User: The target is a bacterial OmpA-like peptidoglycan-associated outer membrane protein.

Target sequence: MEAAQARTTQPLTRIEVNGHTDTSGPARYNQGLSERRAAAVAAELVRLGVPRHEIVTRGLGQTQPMVPTPDNTREPQNRRVEIVLR

Starting nanobody, numbered sequentially along the chain: QVQLQESGGGLVQAGDSLRLSCAASGRTFSKSLMGWFRQAPGKEREFVAASGNGTAYADSVKGRFTISRNNAKNTVYLQMNSLKPEDTAVYYCVALNLFNDDDPDPGAPITYWGQGTQVTVSS

The two are predicted to dock like this:
Amino acid sequence: MEAAQARTTQPLTRIEVNGHTDTSGPARYNQGLSERRAAAVAAELVRLGVPRHEIVTRGLGQTQPMVPTPDNTREPQNRRVEIVLR
Amino acid sequence: QVQLQESGGGLVQAGDSLRLSCAASGRTFSKSLMGWFRQAPGKEREFVAASGNGTAYADSVKGRFTISRNNAKNTVYLQMNSLKPEDTAVYYCVALNLFNDDDPDPGAPITYWGQGTQVTVSS
Repeated sequence: MEAAQARTTQPLTRIEVNGHTDTSGPARYNQGLSERRAAAVAAELVRLGVPRHEIVTRGLGQTQPMVPTPDNTREPQNRRVEIVLR
Repeated sequence: QVQLQESGGGLVQAGDSLRLSCAASGRTFSKSLMGWFRQAPGKEREFVAASGNGTAYADSVKGRFTISRNNAKNTVYLQMNSLKPEDTAVYYCVALNLFNDDDPDPGAPITYWGQGTQVTVSS
């Protein structure tokens, strides 16, 4: 929405949507889950009026925890989606 | 269940300031994207400002409006300075819940809307 005035003269990506998991479960599965989380949030932003081309989604799986944990550890704080406004 | 309660609207003169508040009740929204939309009579609803990791503003309000938040109170504020008649609208608080989920196929995030608060700027 705010990016509508900047869409042709600014960087095309103004909003980053980053999906994350904890370390419980296989890493490949967690990669897919993080991608699906990010995609769901991006879809809602589009429904609210954010131009699709201004959103970048990333699934980061378990690779960037907010709270460090051993492998195979459930940690609710690491199960998250992060939205960065640039 | 989350409820958003706006306050601070009213009737003012061009050039005046107002501060809108939006309190979220229910669950903590420290990780939520919160913001404001407005709708003038006969016009489409438009984005005004958002606060999350960073801030964003509509071009029509940059330099005049400032969004801020108090995460401990689950409250977002919109300081509106140098108000113009064109700012007349119902202002809606919005929160996008980015809640983590253990579900293998997480559902869509939930968007919450307040009931709106009227801002009227006379010339």

Model: All structures and effects here come from a predictive model, with no binding measurements behind them.

User: The first step is p.Gly52Asn in the binder's CDR2, where the glycine only grazes target Leu85. What happens?

Model: It is predicted to improve binding and becomes the reference. Asn52 hydrogen-bonds to the backbone of target Ile83 and packs on Leu85, probably anchoring CDR2 to that strand. The pose shifts: binder Asn53 loses its hydrogen bond to target Glu82, while framework residues Phe37 and Arg45 reach target Val50 and Leu48, respectively.

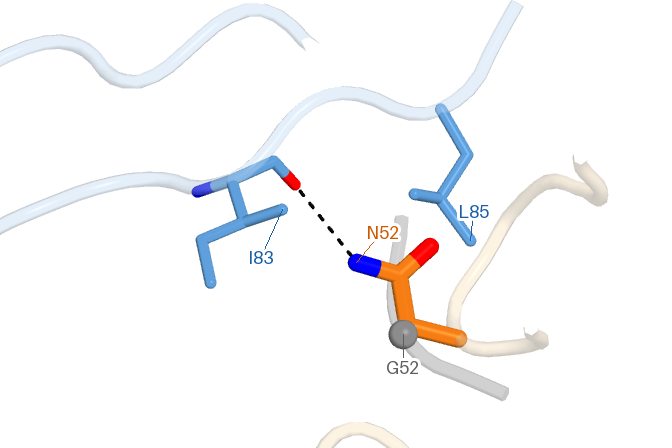
p.Gly52Asn beside target Ile83 and Leu85, with the old side chain gray, the new one orange and target residues blue. These views use one predicted model apiece and draw its polar contacts as dashes; a bond that most other predictions lack is treated as absent in the text.

User: What about p.Ala56Tyr? This CDR2 alanine rests on target Arg14 and Leu85.

Model: Predicted affinity is much lower, so Ala56 stays. The tyrosine packs on target Ile15 and Leu85 and hydrogen-bonds to Glu54, but the pose moves and binder Phe37 leaves target Gly49 and Val50. Making room for the ring seems to cost framework contact.

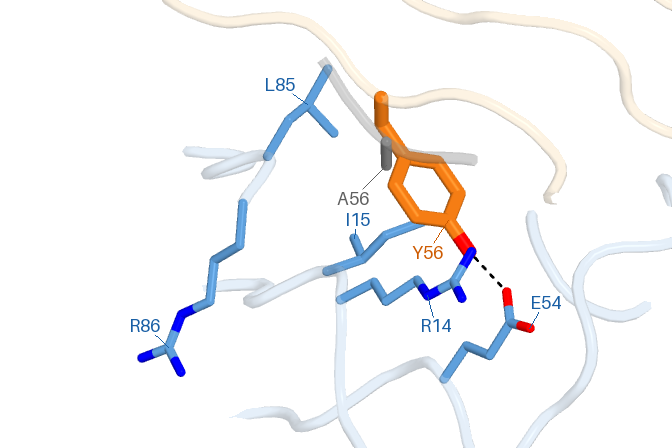
p.Ala56Tyr with target Arg14, Ile15, Glu54 and Leu85.

User: In CDR3, Gly107 lies loosely against target Arg37 and Ala40. How does p.Gly107Asp fare?

Model: It is predicted to be harmless, with no clear gain, and is not kept. Asp107 only brushes target Arg36, Arg37 and Ala40. Its charge suits the arginines, but no salt bridge forms in this pose.

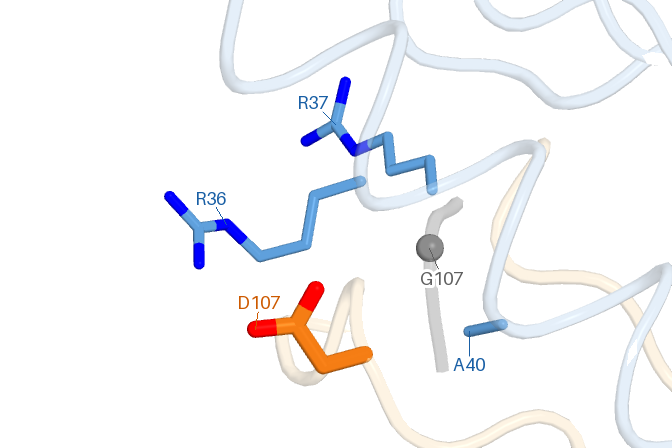
p.Gly107Asp near target Arg36, Arg37 and Ala40, with the old binder overlaid on the new pose.

User: Suppose p.Ala56Tyr comes with p.Leu98Pro. Ala56 touches target Arg14 and Leu85, and Leu98, in CDR3, packs on Val41, Val81 and Ile83.

Model: The pair underperforms in silico and is dropped. The pose shifts, with Tyr56 lying along target Thr13 to Ile15 and Leu85 and hydrogen-bonding to Glu54 and the Thr13 backbone. Pro98 has no lasting contact. The setback is smaller than with the tyrosine alone, so the proline is not evidently the cause.

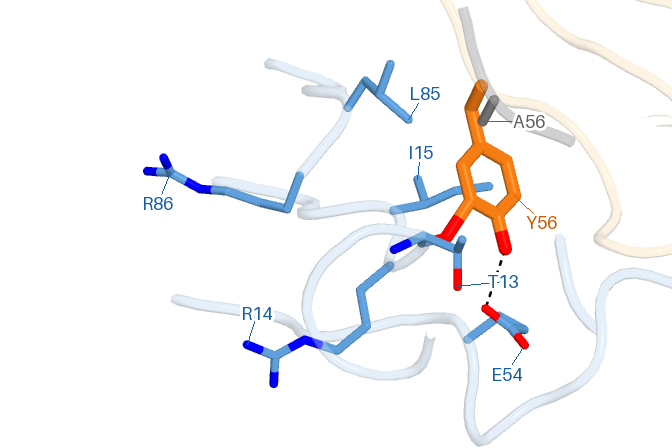
p.Ala56Tyr with target Thr13, Arg14, Ile15, Glu54 and Leu85.

User: Next come p.Leu33Val in CDR1 and p.Ala50Leu in CDR2. Binder Leu33 packs on target Ile83 and Leu85, while Ala50 hardly reaches Leu85.

Model: Predicted affinity is about the same, and the reference stands. Val33 keeps target Ile83 but loses Leu85, which Leu50 now covers. One side chain shrinks as another grows, perhaps leaving this hydrophobic patch similarly buried.

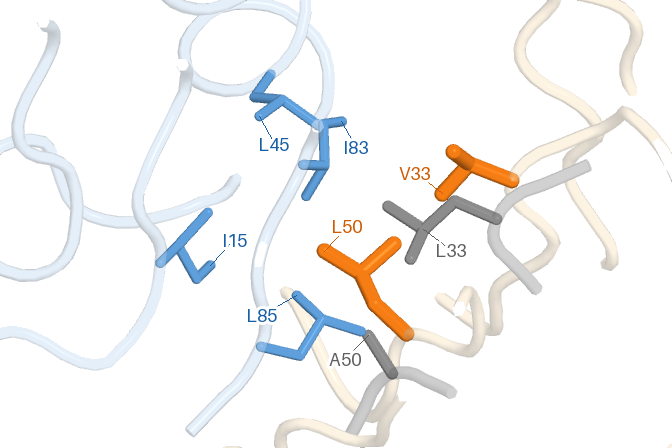
p.Leu33Val and p.Ala50Leu with target Ile15, Leu45, Ile83 and Leu85.

User: Pro109 in CDR3 sits on Val41 and Glu44 of a target helix. What does p.Pro109Ser do?

Model: It is predicted to impair binding severely, so the proline stays. Ser109 merely skims target Glu44, and a new contact between binder Asn100 and target Arg80 does not compensate. Serine probably lacks both the nonpolar surface and the rigidity that seat the loop on the helix.

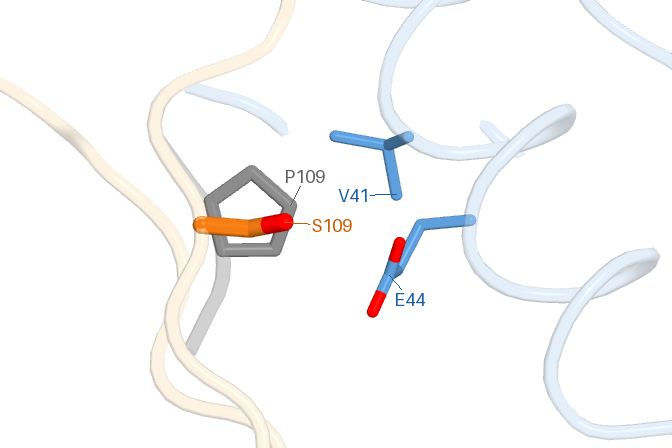
p.Pro109Ser facing target Val41 and Glu44.

User: And p.Phe99Pro? This CDR3 phenylalanine has no consistent contact with the target.

Model: The variant outperforms the reference in silico and replaces it. Pro99 has no consistent contact either, but binder Asp102 gains a salt bridge with target Arg79. The benefit looks indirect: proline restricts the backbone and may hold CDR3 in a suitable shape.

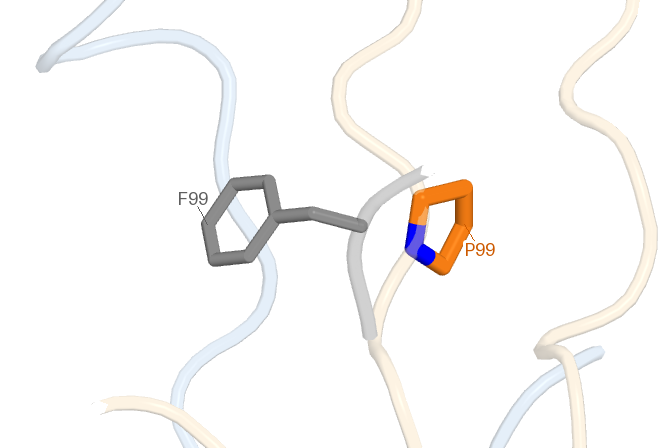
p.Phe99Pro, with no target residue near enough to be drawn.

User: Now take p.Asn53Arg in CDR2 with p.Asp101Glu in CDR3. Asn53 has no stable contact, and Asp101 lightly touches target Arg37 and Arg79.

Model: This design is far less likely to bind, by the model, and neither mutation is kept. Arg53 forms a salt bridge with target Glu82, and Glu101 makes a backbone hydrogen bond with Arg79, but binder Leu33 comes off target Leu85. That lost packing may outweigh the polar gains, though the blame cannot be divided.

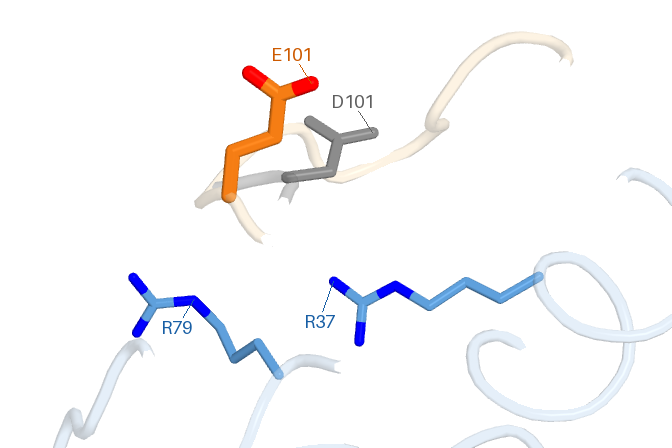
p.Asp101Glu with target Arg37 and Arg79.

User: Does p.Tyr57Leu matter? Tyr57, in CDR2, makes no regular contact.

Model: It is predicted to be neutral and is not carried forward. Leu57 just reaches target Arg14, and binder Val94 loses contact with target Leu48. The position appears peripheral.

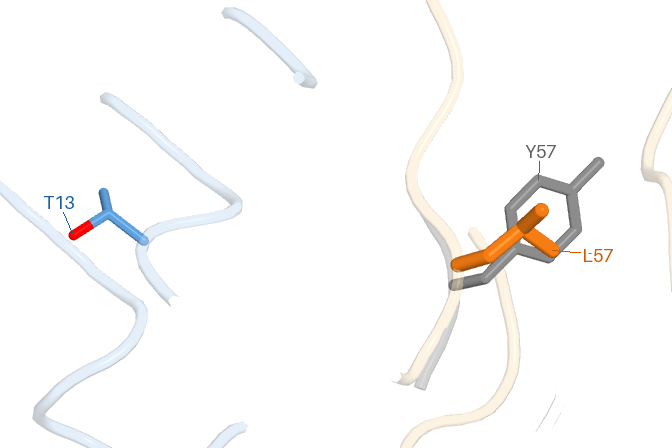
p.Tyr57Leu near target Thr13.

User: The next step combines p.Ser32Tyr in CDR1 with p.Leu98Pro and p.Asp103Ser in CDR3. Leu98 packs on target Val41, Val81 and Ile83; the other two have no firm contact.

Model: Together they are predicted to be helpful, and all enter the reference. Tyr32 stays off the target, Pro98 packs on Val81, and Ser103 grazes target Leu33 and Arg37. Binder Pro99 now settles on target Val41 and Val81, and binder Asp102 adds a salt bridge with target Arg74. Adjacent prolines may shape the loop to fit between helix and strand, but no single mutation can be credited.

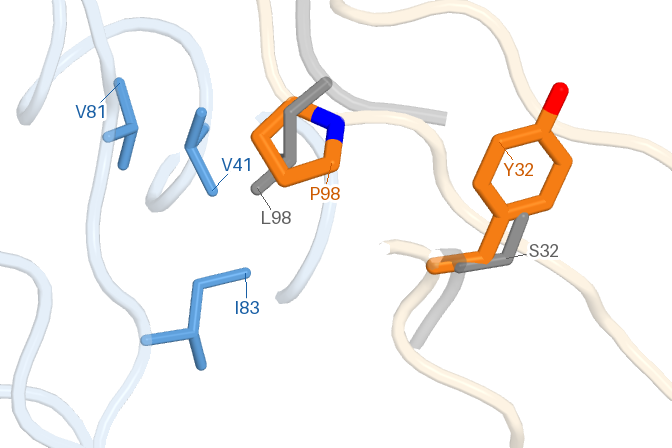
p.Leu98Pro and p.Ser32Tyr with target Val41, Val81 and Ile83.

User: What of p.Asp59Trp with p.Asp102Pro? Asp59, in CDR2, lies near the like-charged target Glu54, and Asp102 forms salt bridges with Arg74 and Arg79.

Model: Predicted affinity is lower, so both aspartates remain. Trp59 packs on target Pro11, and binder Pro99 gains a backbone hydrogen bond with target Val81. Pro102 still touches Arg79 but cannot pair with its charge. Losing the salt bridges may cost more than removing the repulsion gains, although the tryptophan could also be responsible.

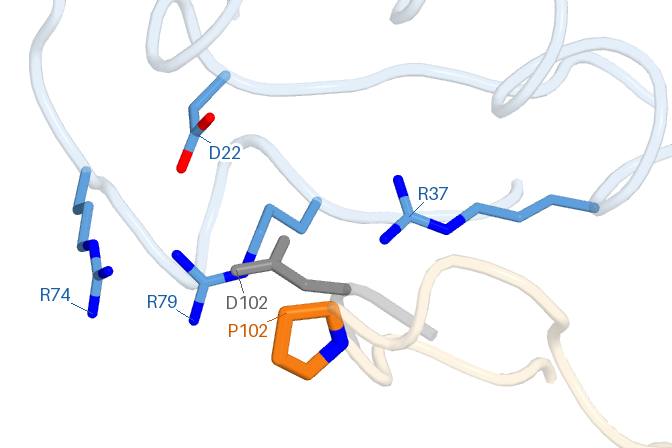
p.Asp102Pro among target Asp22, Arg37, Arg74 and Arg79.

User: Leu96 in CDR3 packs against target Leu45. How does p.Leu96His compare?

Model: It is predicted to be very harmful and is discarded. His96 lies on target Glu44 instead. Binder Pro98 and Pro99 gain contacts with the strand, but Asp102 loses its salt bridge to target Arg74, and Pro104 its backbone hydrogen bond to target Arg36. A polar ring probably suits this hydrophobic spot poorly and unsettles the loop.

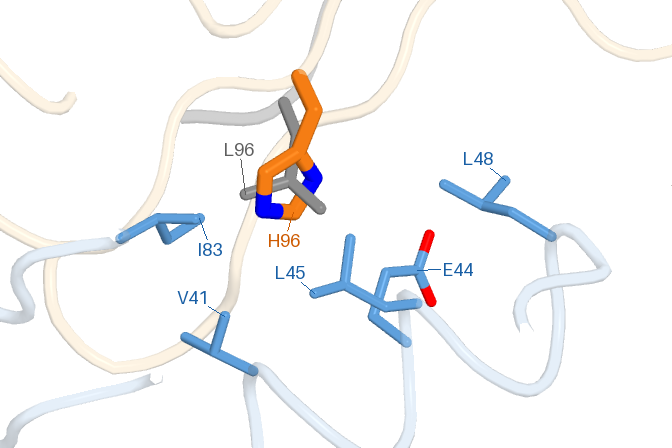
p.Leu96His with target Val41, Glu44, Leu45, Leu48 and Ile83.

User: Consider p.Ser103Asp, p.Pro109Asn and p.Thr111Lys, all in CDR3. Ser103 grazes target Leu33 and Arg37, Pro109 packs on Val41 and Glu44, and Thr111 hydrogen-bonds to Glu44.

Model: The combination underperforms badly in silico, leaving the reference unchanged. Asp103 only brushes target Arg37, and Asn109 scarcely meets Ala40 and Val41. Lys111 packs on target Leu48 and forms a salt bridge with Glu44, but approaches the positive Arg47. Binder Asp102 and Pro104 also lose contacts. Given the serine result, removing Pro109 is a likely contributor.

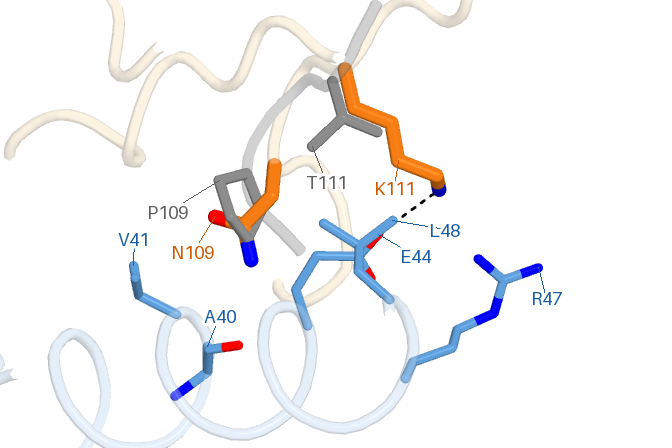
p.Thr111Lys and p.Pro109Asn along target Ala40, Val41, Glu44, Arg47 and Leu48.

User: How about p.Pro99Ile with p.Asn100Gln? Pro99 packs on target Val41 and Val81, while Asn100 sits loosely by Pro76, Arg79 and Arg80.

Model: The model sees little difference, so the reference is retained. Ile99 only skims target Arg79, whereas Gln100 packs on Arg37, Arg80 and Val81 and makes a backbone-to-backbone hydrogen bond with Arg79. Gains at one position seem to offset losses at the other.

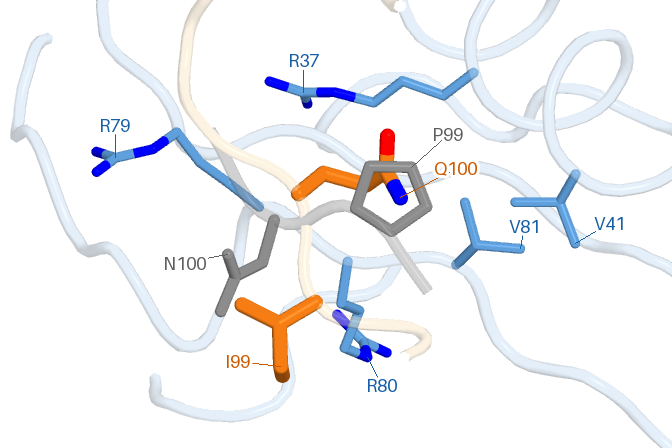
p.Pro99Ile and p.Asn100Gln with target Arg37, Val41, Arg79, Arg80 and Val81.

User: What if p.Asp101Glu and p.Gly107Asp come together? Asp101 has a backbone hydrogen bond with target Arg37, and Gly107 is in slight contact with Ala40.

Model: This design is more likely to bind, by the model, and becomes the reference. Glu101 packs on target Pro76 and Gln77, and Asp107 forms a salt bridge with Arg37. Binder Pro98 reaches target Ile83, while Pro99 and Pro106 make backbone hydrogen bonds with target Val81 and Arg37, respectively. In exchange, binder Asp102 loses its bridge to target Arg74, and Pro104 its bond to Arg36. Neither mutation featured in a gain earlier, so the benefit may depend on their pairing or on the altered CDR3 around them.

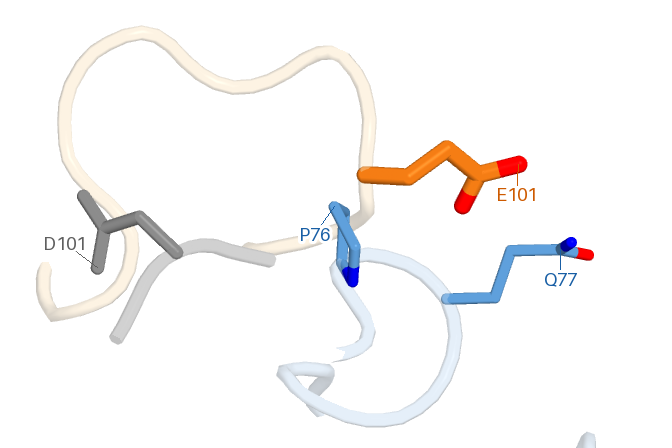
p.Asp101Glu by target Pro76 and Gln77, with the old binder overlaid on the new pose.

User: Another step joins p.Leu33Pro, p.Gly54Val and p.Asp107Thr. Binder Leu33 covers target Ile83 and Leu85, Gly54 in CDR2 grazes Leu85, and Asp107 pairs with Arg37.

Model: They are predicted to impair binding greatly, and none is kept. The model cannot place the binder reliably, so there are no new contacts to interpret. Lost hydrophobic packing, a distorted CDR1 or CDR2, or the missing charge could each contribute.

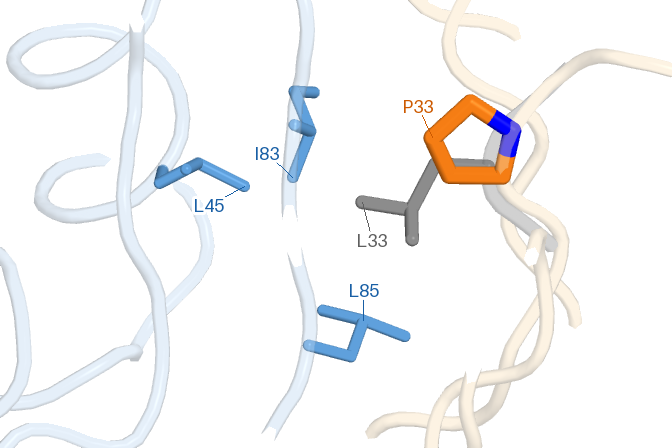
p.Leu33Pro near target Leu45, Ile83 and Leu85, with the variant overlaid on the reference pose.

User: And p.Gly54Trp with p.Asp59Trp? Gly54 lightly touches target Leu85, and Asp59 now has no persistent contact.

Model: Predicted affinity is far lower, and the reference holds. Again, no trustworthy pose emerges. Both variants that replace Gly54 end this way, suggesting that the loop needs glycine's small size or flexibility, though neither isolates that change.

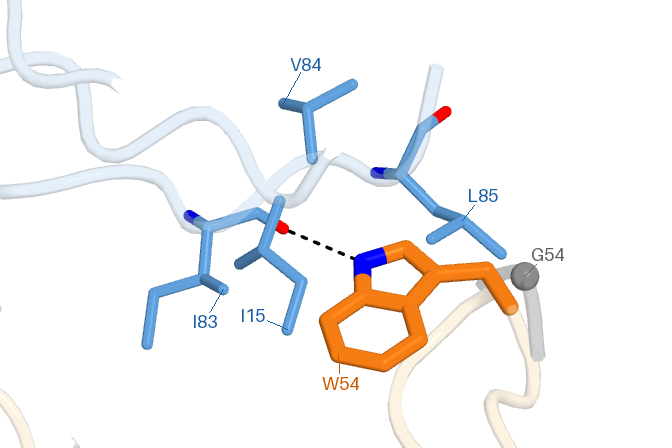
p.Gly54Trp near target Ile15, Ile83, Val84 and Leu85.

User: What does p.Pro109Tyr do? The proline currently rests on target Ala40, Val41 and Glu44.

Model: It is predicted to be harmful, so Pro109 remains. Tyr109 finds no stable contact. Binder Pro106 and Asp107 gain packing on the helix, but Val94 leaves target Leu48, Pro98 leaves Ile83, and Pro99 loses its bond to Val81. A larger ring apparently cannot reproduce proline's compact fit and backbone constraint.

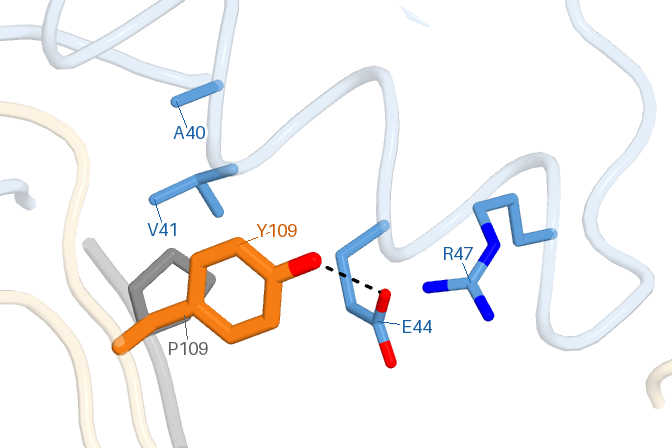
p.Pro109Tyr with target Ala40, Val41, Glu44 and Arg47.

User: Which design comes out best overall?

Model: The current reference, which carries p.Ser32Tyr, p.Gly52Asn, p.Leu98Pro, p.Phe99Pro, p.Asp101Glu, p.Asp103Ser and p.Gly107Asp. It far outperforms the starting nanobody in silico, with a confidently modelled interface.

Its sequence: QVQLQESGGGLVQAGDSLRLSCAASGRTFSKYLMGWFRQAPGKEREFVAASNNGTAYADSVKGRFTISRNNAKNTVYLQMNSLKPEDTAVYYCVALNPPNEDSPDPDAPITYWGQGTQVTVSS

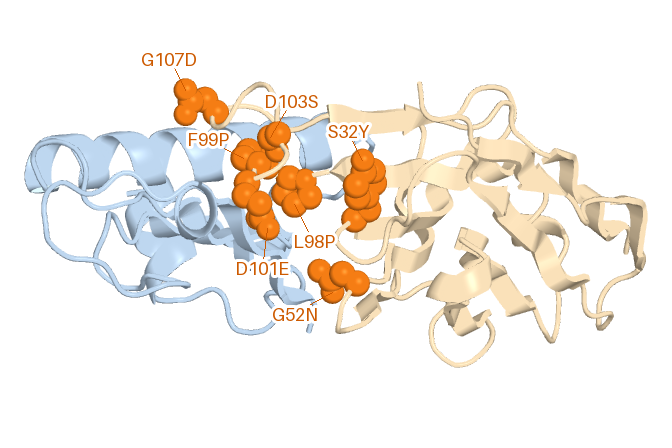
The whole final complex, with the target pale blue, the binder pale orange and side chains that differ from the start as orange spheres.

User: So what does this target want from a binder?

Model: The predictions favor compact, nonpolar side chains over the target's hydrophobic helix and strand surfaces. Binder Leu96 covers target Leu45, Pro109 sits on Ala40, Val41 and Glu44, and Pro98 and Pro99 lie against Ile83, Val81 and Val41. Binder Leu33 and the small Ala56 meet target Leu85. Binder Phe37, Arg45, Phe47 and Trp113 extend the interface over target Leu48 to Val50.

Well-placed polar groups complete the modelled fit: binder Asn52 bonds to the backbone of target Ile83, Thr111 bonds to target Glu44, and the acidic Asp107 pairs with target Arg37.

The predictions argue against replacing binder Pro109, putting a polar ring at 96 or adding bulk at 56 and, less certainly, against changing Gly54. They also discourage trading away hydrophobic packing for a new salt bridge or hydrogen bond, since several designs gain such bonds yet have lower predicted affinity.